# Mutating a minibinder against guanylate kinase

The target was guanylate kinase from Pasteurellaceae.

Target sequence: MKTIFILPPSREELKKRLVGRGQDSEETIAKRMAEAKSEISHYSEFDYVIVNDDFQQALSELKAILTAERLKLASQEIRHKALIEQLLAK

Starting binder sequence: QPLIDDETLEAALKAFMPVFPDLPFPVKISDNLLMLQGSFFDGDDDVYITLIVEVDDDGDPLYSAYLERNGEPTGEAVIDASLEEVLDRALNQ

Predicted structure:
Amino acid sequence: MKTIFILPPSREELKKRLVGRGQDSEETIAKRMAEAKSEISHYSEFDYVIVNDDFQQALSELKAILTAERLKLASQEIRHKALIEQLLAK
Amino acid sequence: QPLIDDETLEAALKAFMPVFPDLPFPVKISDNLLMLQGSFFDGDDDVYITLIVEVDDDGDPLYSAYLERNGEPTGEAVIDASLEEVLDRALNQ
Repeated sequence: MKTIFILPPSREELKKRLVGRGQDSEETIAKRMAEAKSEISHYSEFDYVIVNDDFQQALSELKAILTAERLKLASQEIRHKALIEQLLAK
Repeated sequence: QPLIDDETLEAALKAFMPVFPDLPFPVKISDNLLMLQGSFFDGDDDVYITLIVEVDDDGDPLYSAYLERNGEPTGEAVIDASLEEVLDRALNQ
């Protein structure tokens, strides 16, 4: 199991998106920004970080991580057991 | 064991983005499991939604979703439904 933290592209974009849902007070928006910052402060606990600036780029990066994880020896040994046994047969 | 394919991954992210387009969110992955978790505010409530994507023995995606409000589950996980349906039903619990 690997963990990936997906970040907004800037503080300004994060705030814009938090404001854009309605008519919340500045106090409510400030509280939401502080809570988001608290969540972001845990970024170093994750195995990977992706910045979601462009959806297709972020999707491509997530696919790359998944592909790399699937290529690990432990996974590939199981997936290709029959081939490996065939190649090692006398 | 079938793996989550690229089309399923893309569909899951596209469906989840309208729920959480702009907030940071954790993703957990393995060969056959994808877990997306995000949060948003509903008035004063702190809401967390979790989408779980798995594959069955035939390689078909299985979706489940659940919602927590202020740290408490709002109901049972929604399962055995389409991607949009599990998200919609979980969000309305």

All structures and changes in binding described here were predicted by computation, and none was measured.

## M17→L/V27→E/K28→E/F41→I

In the starting binder, M17 touched target F55, and F41 met target R32 and E35. V27 formed a backbone hydrogen bond with target I4 and rested against target I6, while K28 lay along target M1 and T3.

Together, the mutations were a large predicted loss for binding. No reliable complex emerged, so new contacts could not be assigned. Placing a charge at position 27, against a hydrophobic target strand, was a plausible cause, although any of the four could have contributed.

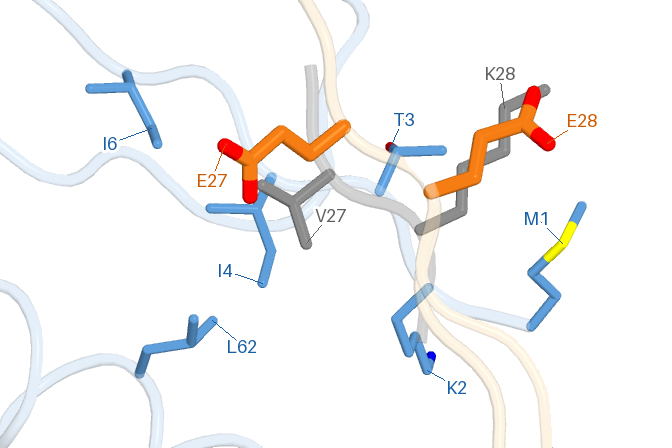
V27→E and K28→E near target M1, T3, I4 and I6, with old side chains in gray, new ones in orange and target residues in blue. The close-ups each come from a single predicted structure, whose polar contacts are dashed; the discussion ignores those that don't recur across predictions.

## E10→F/V27→D/Y48→R

Binder E10 touched target L59, V27 paired with the target strand, and Y48 had no consistent contact.

This variant fell far short of the current lead, still the starting design, in predicted binding. Again the complex could not be placed reliably. Both variants so far had put an acid at position 27, suggesting a high cost for stripping water from a carboxylate there.

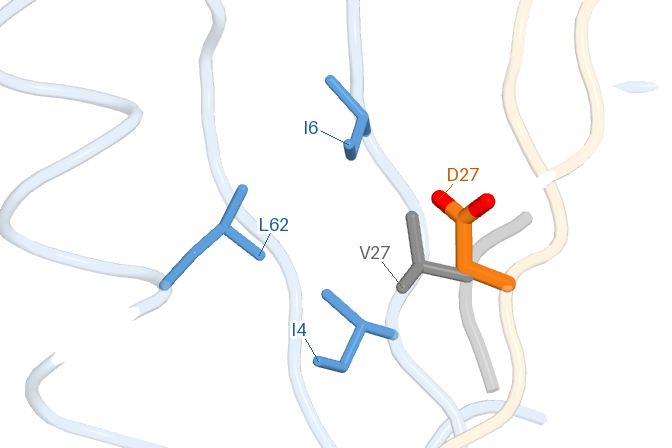
V27→D near target I4, I6 and L62.

## E10→Q/D22→G/K28→R

Binder D22 formed a salt bridge with target R17 but also lay near the like charge of target E13. E10 and K28 met target L59 and M1/T3, respectively.

With these mutations, affinity was expected to hold steady, and the lead was retained. Q10 and R28 preserved their predecessors' contacts, while G22 only grazed target P8, L14 and R17. Relief of repulsion may have offset the lost salt bridge.

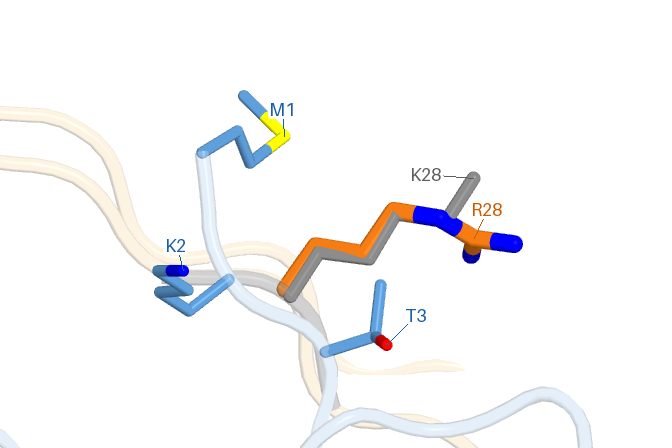
K28→R near target M1, K2 and T3.

## D6→F

D6, in the binder's first helix, lay against target K63.

For D6→F, the model expected binding to rise, and this variant became the current lead. F6 kept the contact with K63 and also reached target L66. The ring probably covered the leucine and the hydrocarbon stem of the lysine, a nonpolar surface poorly served by a short acid.

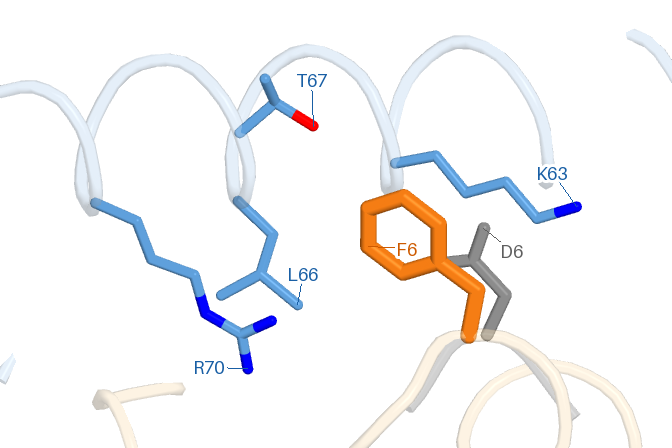
D6→F near target K63, L66, T67 and R70.

## F6→E

Binder F6 spanned target K63 and L66.

The F6→E substitution reduced predicted affinity, so F6 stayed. E6 touched only K63, and contacts from binder L9 to target L59 and binder L23 to target A36 also disappeared. With both acids trailing phenylalanine, nonpolar coverage appeared to matter more than charge pairing with the lysine.

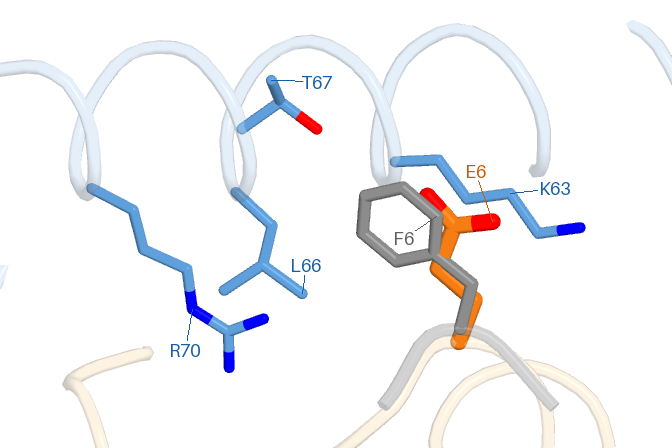
F6→E near target K63, L66, T67 and R70.

## L3→Q

L3, in the binder's N-terminal loop, leaned on target R70.

When this mutation was made, modelled binding stayed put, and it was not adopted. Q3 still met R70, although binder L23 lost touch with target A36. The site evidently did not require a hydrophobic residue.

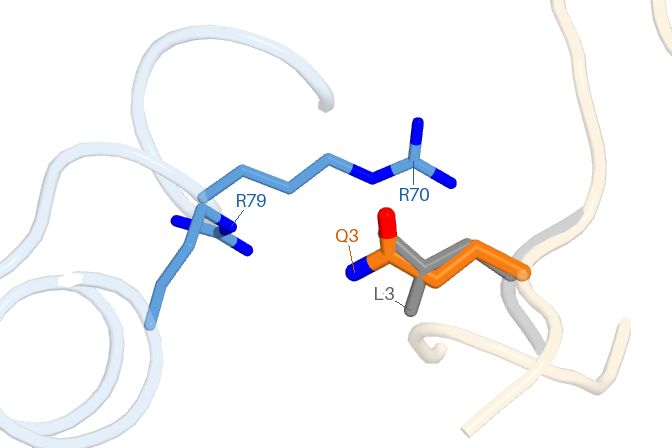
L3→Q near target R70 and R79.

## M17→R

Binder M17, in the first helix, rested on target F55.

M17→R was predicted to be binding-neutral, and methionine was kept. The arginine still touched F55, perhaps because its long stem could stand in for methionine. Elsewhere, binder L9 lost target K63, and binder D31 lost its backbone hydrogen bond to target R70.

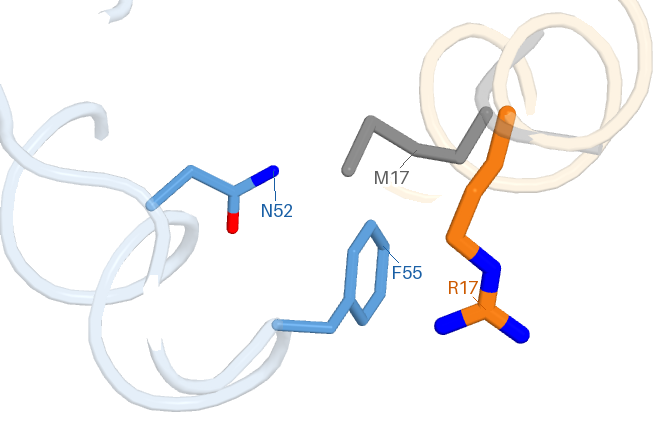
M17→R near target N52 and F55.

## L9→I/F25→W/K28→M/I29→L

Binder L9 contacted target L59 and K63. On the binder's first strand, F25 paired with target I6, K28 touched target M1 and T3, and I29 paired with target K2 while touching L66.

The binder bearing these mutations underperformed the current lead in the prediction and was set aside. Strand pairing survived, W25 and M28 kept the old contacts, and L29 reached target I4 and L66. I9, however, left L59 and K63 for L66, while binder F6 gained target T67. A shifted helix may explain the loss, though no mutation was isolated.

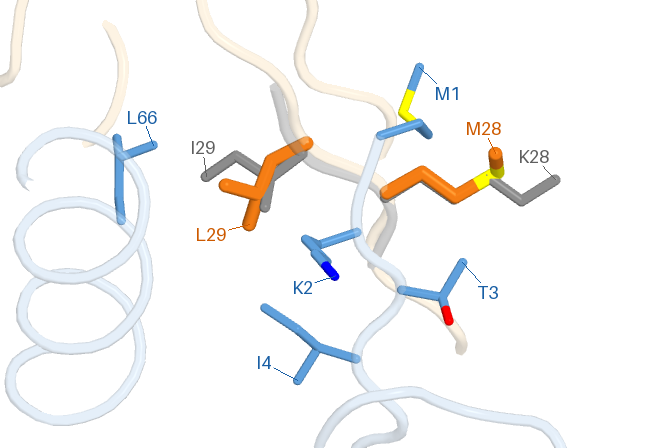
I29→L and K28→M near target M1, K2, T3, I4 and L66.

## L9→P/E10→S/K28→M/Y48→A

Binder L9 and E10 both met target L59, and K28 touched target M1 and T3. In the current lead, Y48 hydrogen-bonded to target E39.

Affinity was expected to fall sharply, leaving the lead unchanged. P9 moved to target L66, S10 only brushed L59 and K63, M28 retained just M1, and A48 lost the hydrogen bond. The salt bridge from binder D31 to target R79 also vanished. Proline lacks a backbone amide hydrogen and may have distorted the helix, compounding these losses.

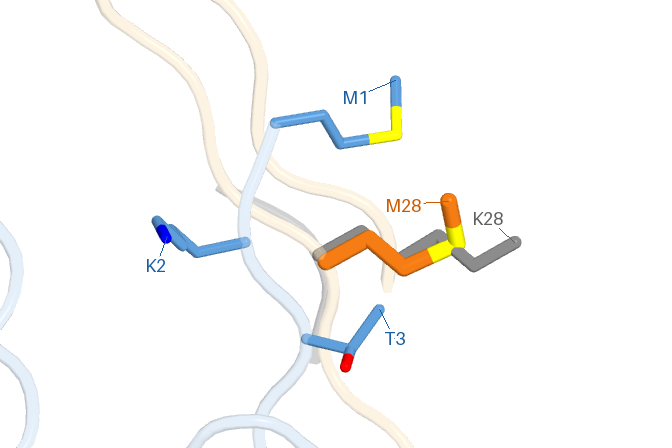
K28→M near target M1, K2 and T3.

## L9→Y/L13→N/D22→S/F41→I

Binder L9 and L13 together covered target F55, L59, L62 and K63. D22 only skimmed target L14, R17 and L18, while F41 met target R32 and E35.

The model expected binding to drop steeply, and the variant was discarded. Y9 shifted to target L66, N13 traded F55 and L62 for L59, S22 touched L18, and I41 kept only R32. A polar amide at position 13 probably suited the hydrophobic target helix poorly, and replacing L9 had again displaced its contacts.

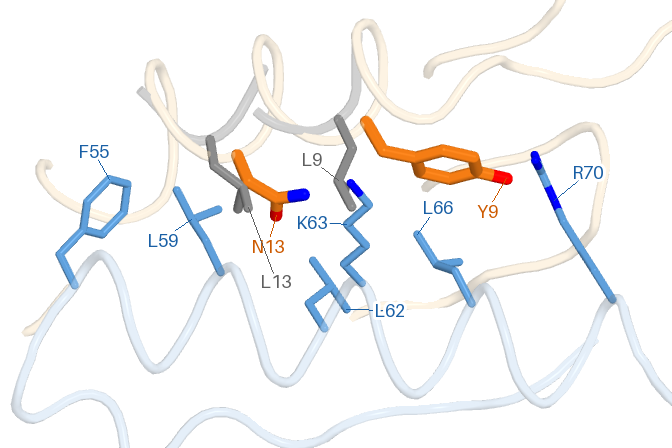
L9→Y and L13→N near target F55, L59, L62, K63 and L66.

## L3→R/P26→T/V27→I/F41→Y

Binder L3 touched target R70, P26 touched target F46, and V27 lay against target I6. F41, on the second strand, met target R32 and E35.

This combination greatly enhanced predicted affinity and became the current lead. I27 kept its backbone bond while contacting target I4, I6 and L62, and T26 added target F5. Y41 touched target L18 and R32 and hydrogen-bonded to E35. R3 lay against target R70 and R79 despite their like charges.

Threonine and isoleucine both favor β-strands, so fuller strand packing and the new hydrogen bond were plausible explanations. No single mutation could be credited.

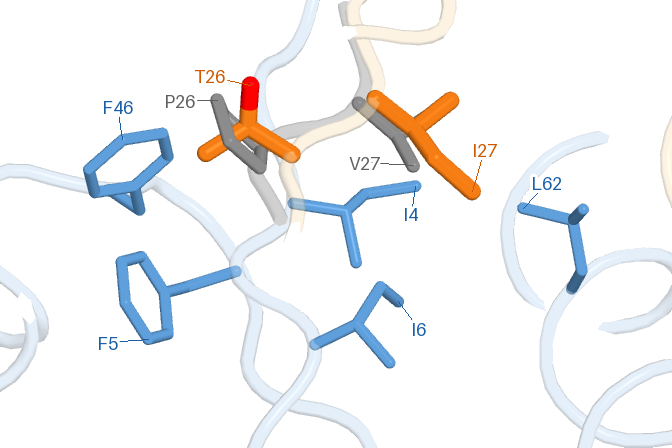
V27→I and P26→T near target I4, F5, I6, F46 and L62.

## V19→D/P21→E/I29→M

Binder V19 had no consistent contact, and P21 touched target R17 and made a backbone hydrogen bond to it. I29 paired with target K2 and touched L66.

With all three mutations, modelled binding went up, and they were carried forward. D19 and E21 both made backbone hydrogen bonds to R17, although binder D22 lost its salt bridge to that residue. M29 kept the strand pairing and reached target I4, I65 and L66. Its flexible side chain may have fitted this hydrophobic cluster better, or the gain may have arisen around R17.

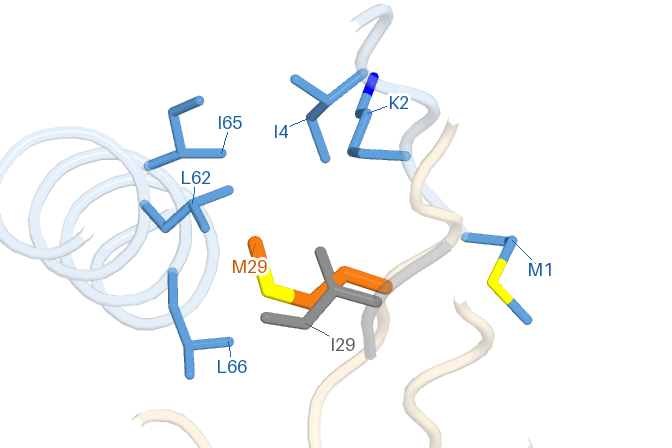
I29→M near target K2, I4, I65 and L66.

## E10→L/P24→I/M29→E

Binder E10 touched target L59, P24 nestled among target F5, P8, E39 and I40, and M29 met target I4, I65 and L66.

The set was a large predicted loss for binding, and the lead stood. No trustworthy complex was obtained. A charge facing the hydrophobic cluster at position 29 was a likely cause, though removing proline might also have loosened the loop preceding the strand.

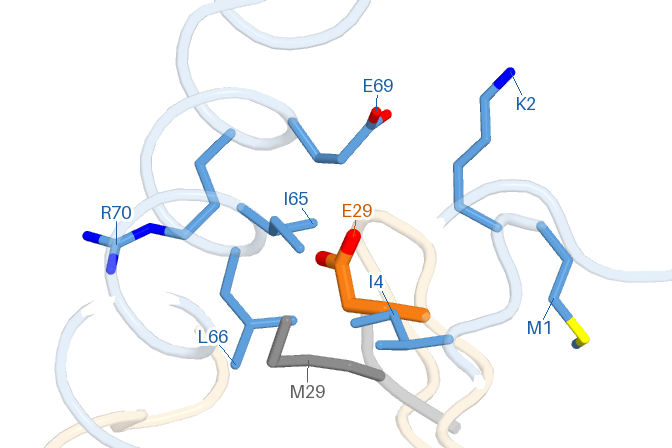
M29→E near target K2, I4, I65 and L66.

## D22→E/P24→M/I27→M/M29→I

Binder D22 touched target P9, E13 and R17, and P24 met target F5, P8, E39 and I40. I27 and M29 shared target I4, with I27 also reaching I6 and L62, and M29 reaching I65 and L66.

This variant underperformed the current lead in predicted binding and was not kept. E22 only grazed target R17 and N52, and M24 exchanged F5 for target A36. M27 lost side-chain contact with I4, and I29 lost I65 and L66. Because the strand's backbone bonds persisted, poorer side-chain fit seemed the likelier explanation.

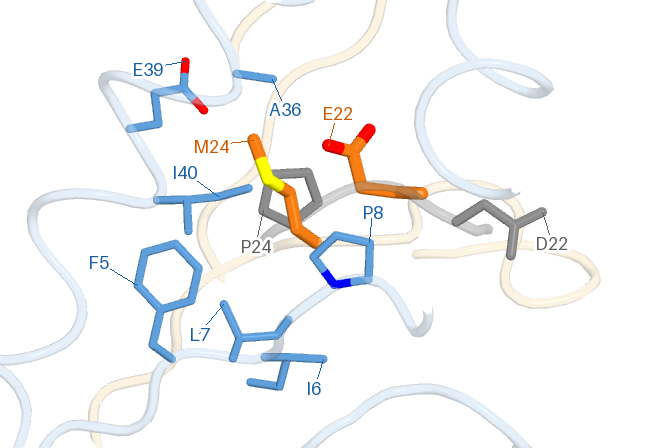
P24→M and D22→E near target F5, P8, A36, E39 and I40.

## F6→Y/D22→G/F40→Y

Binder F6 covered target K63 and L66, D22 touched target P9, E13 and R17, and F40 lightly brushed target R17.

Affinity was expected to remain level, so the lead was retained. Y6 kept both contacts and hydrogen-bonded to target T67, while G22 and Y40 made only glancing contact. Preserving the ring at position 6 probably preserved its benefit, but the added bond brought no evident net gain.

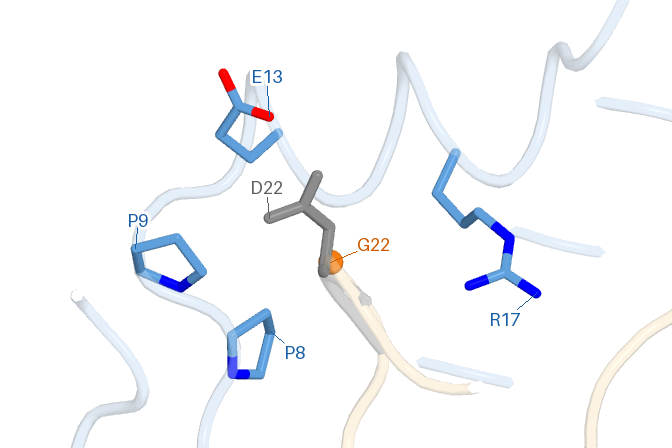
D22→G near target P8, P9, E13 and R17.

## D22→E

Binder D22 lay against target P9 and R17, near the like charge of target E13.

For this mutation alone, the model expected binding to hold, and D22 stayed. E22 touched E13 and R17 with the same charge conflict, and binder E10 gained target F55. The result suggested that the earlier loss involving D22→E owed more to the accompanying mutations.

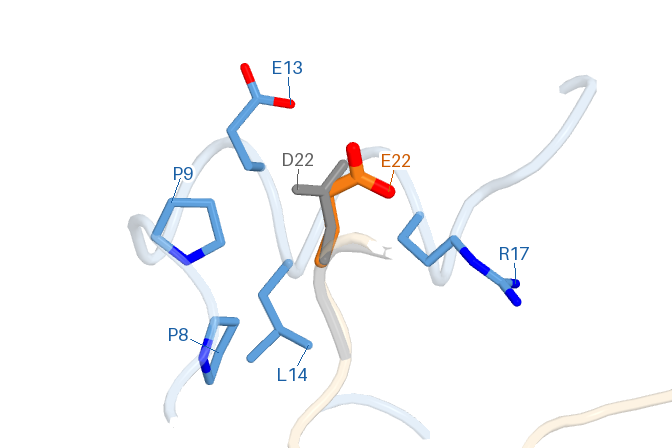
D22→E near target P9, E13 and R17.

## The final design and what the target favored

The best design was the lead established by V19→D/P21→E/I29→M, which also carried D6→F and L3→R/P26→T/V27→I/F41→Y. Its interface was modelled confidently, and its predicted binding far exceeded that of the starting design.

Final binder sequence: QPRIDFETLEAALKAFMPDFEDLPFTIKMSDNLLMLQGSFYDGDDDVYITLIVEVDDDGDPLYSAYLERNGEPTGEAVIDASLEEVLDRALNQ

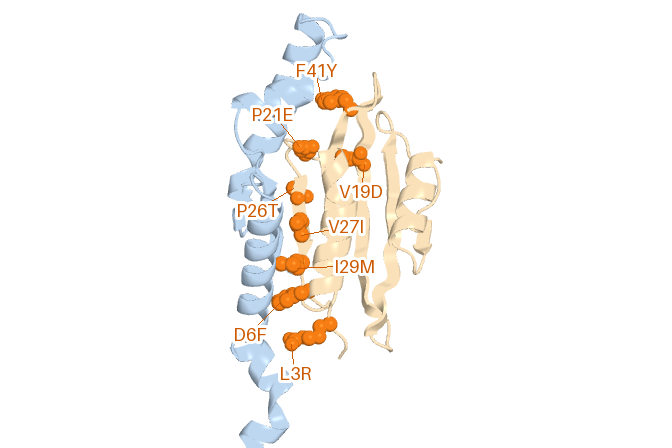
The final complex, with the target in pale blue, the binder in pale orange and side chains that differ from the start as orange spheres.

The predictions favored a binder strand paired with target K2, I4 and I6, with hydrophobic side chains at binder positions 27 and 29 reaching toward target L62, I65 and L66. Isoleucine and methionine, respectively, appeared in the best combination. Along the binder helix, they favored an aromatic ring at position 6 against target K63 and L66, the only gain traced to a single mutation, and leucines at 9 and 13 against target F55, L59 and L62.

Binder T26 beside target F5 and F46, Y41 bonded to target E35, and backbone bonds to target R17 accompanied further predicted gains. Binder positions 3, 17 and 22 tolerated some substitution. The changes to avoid were an acid at position 6 and, on the less certain evidence of combined mutations, acids at 27 or 29, a polar residue at 13, and replacement of L9 or P24.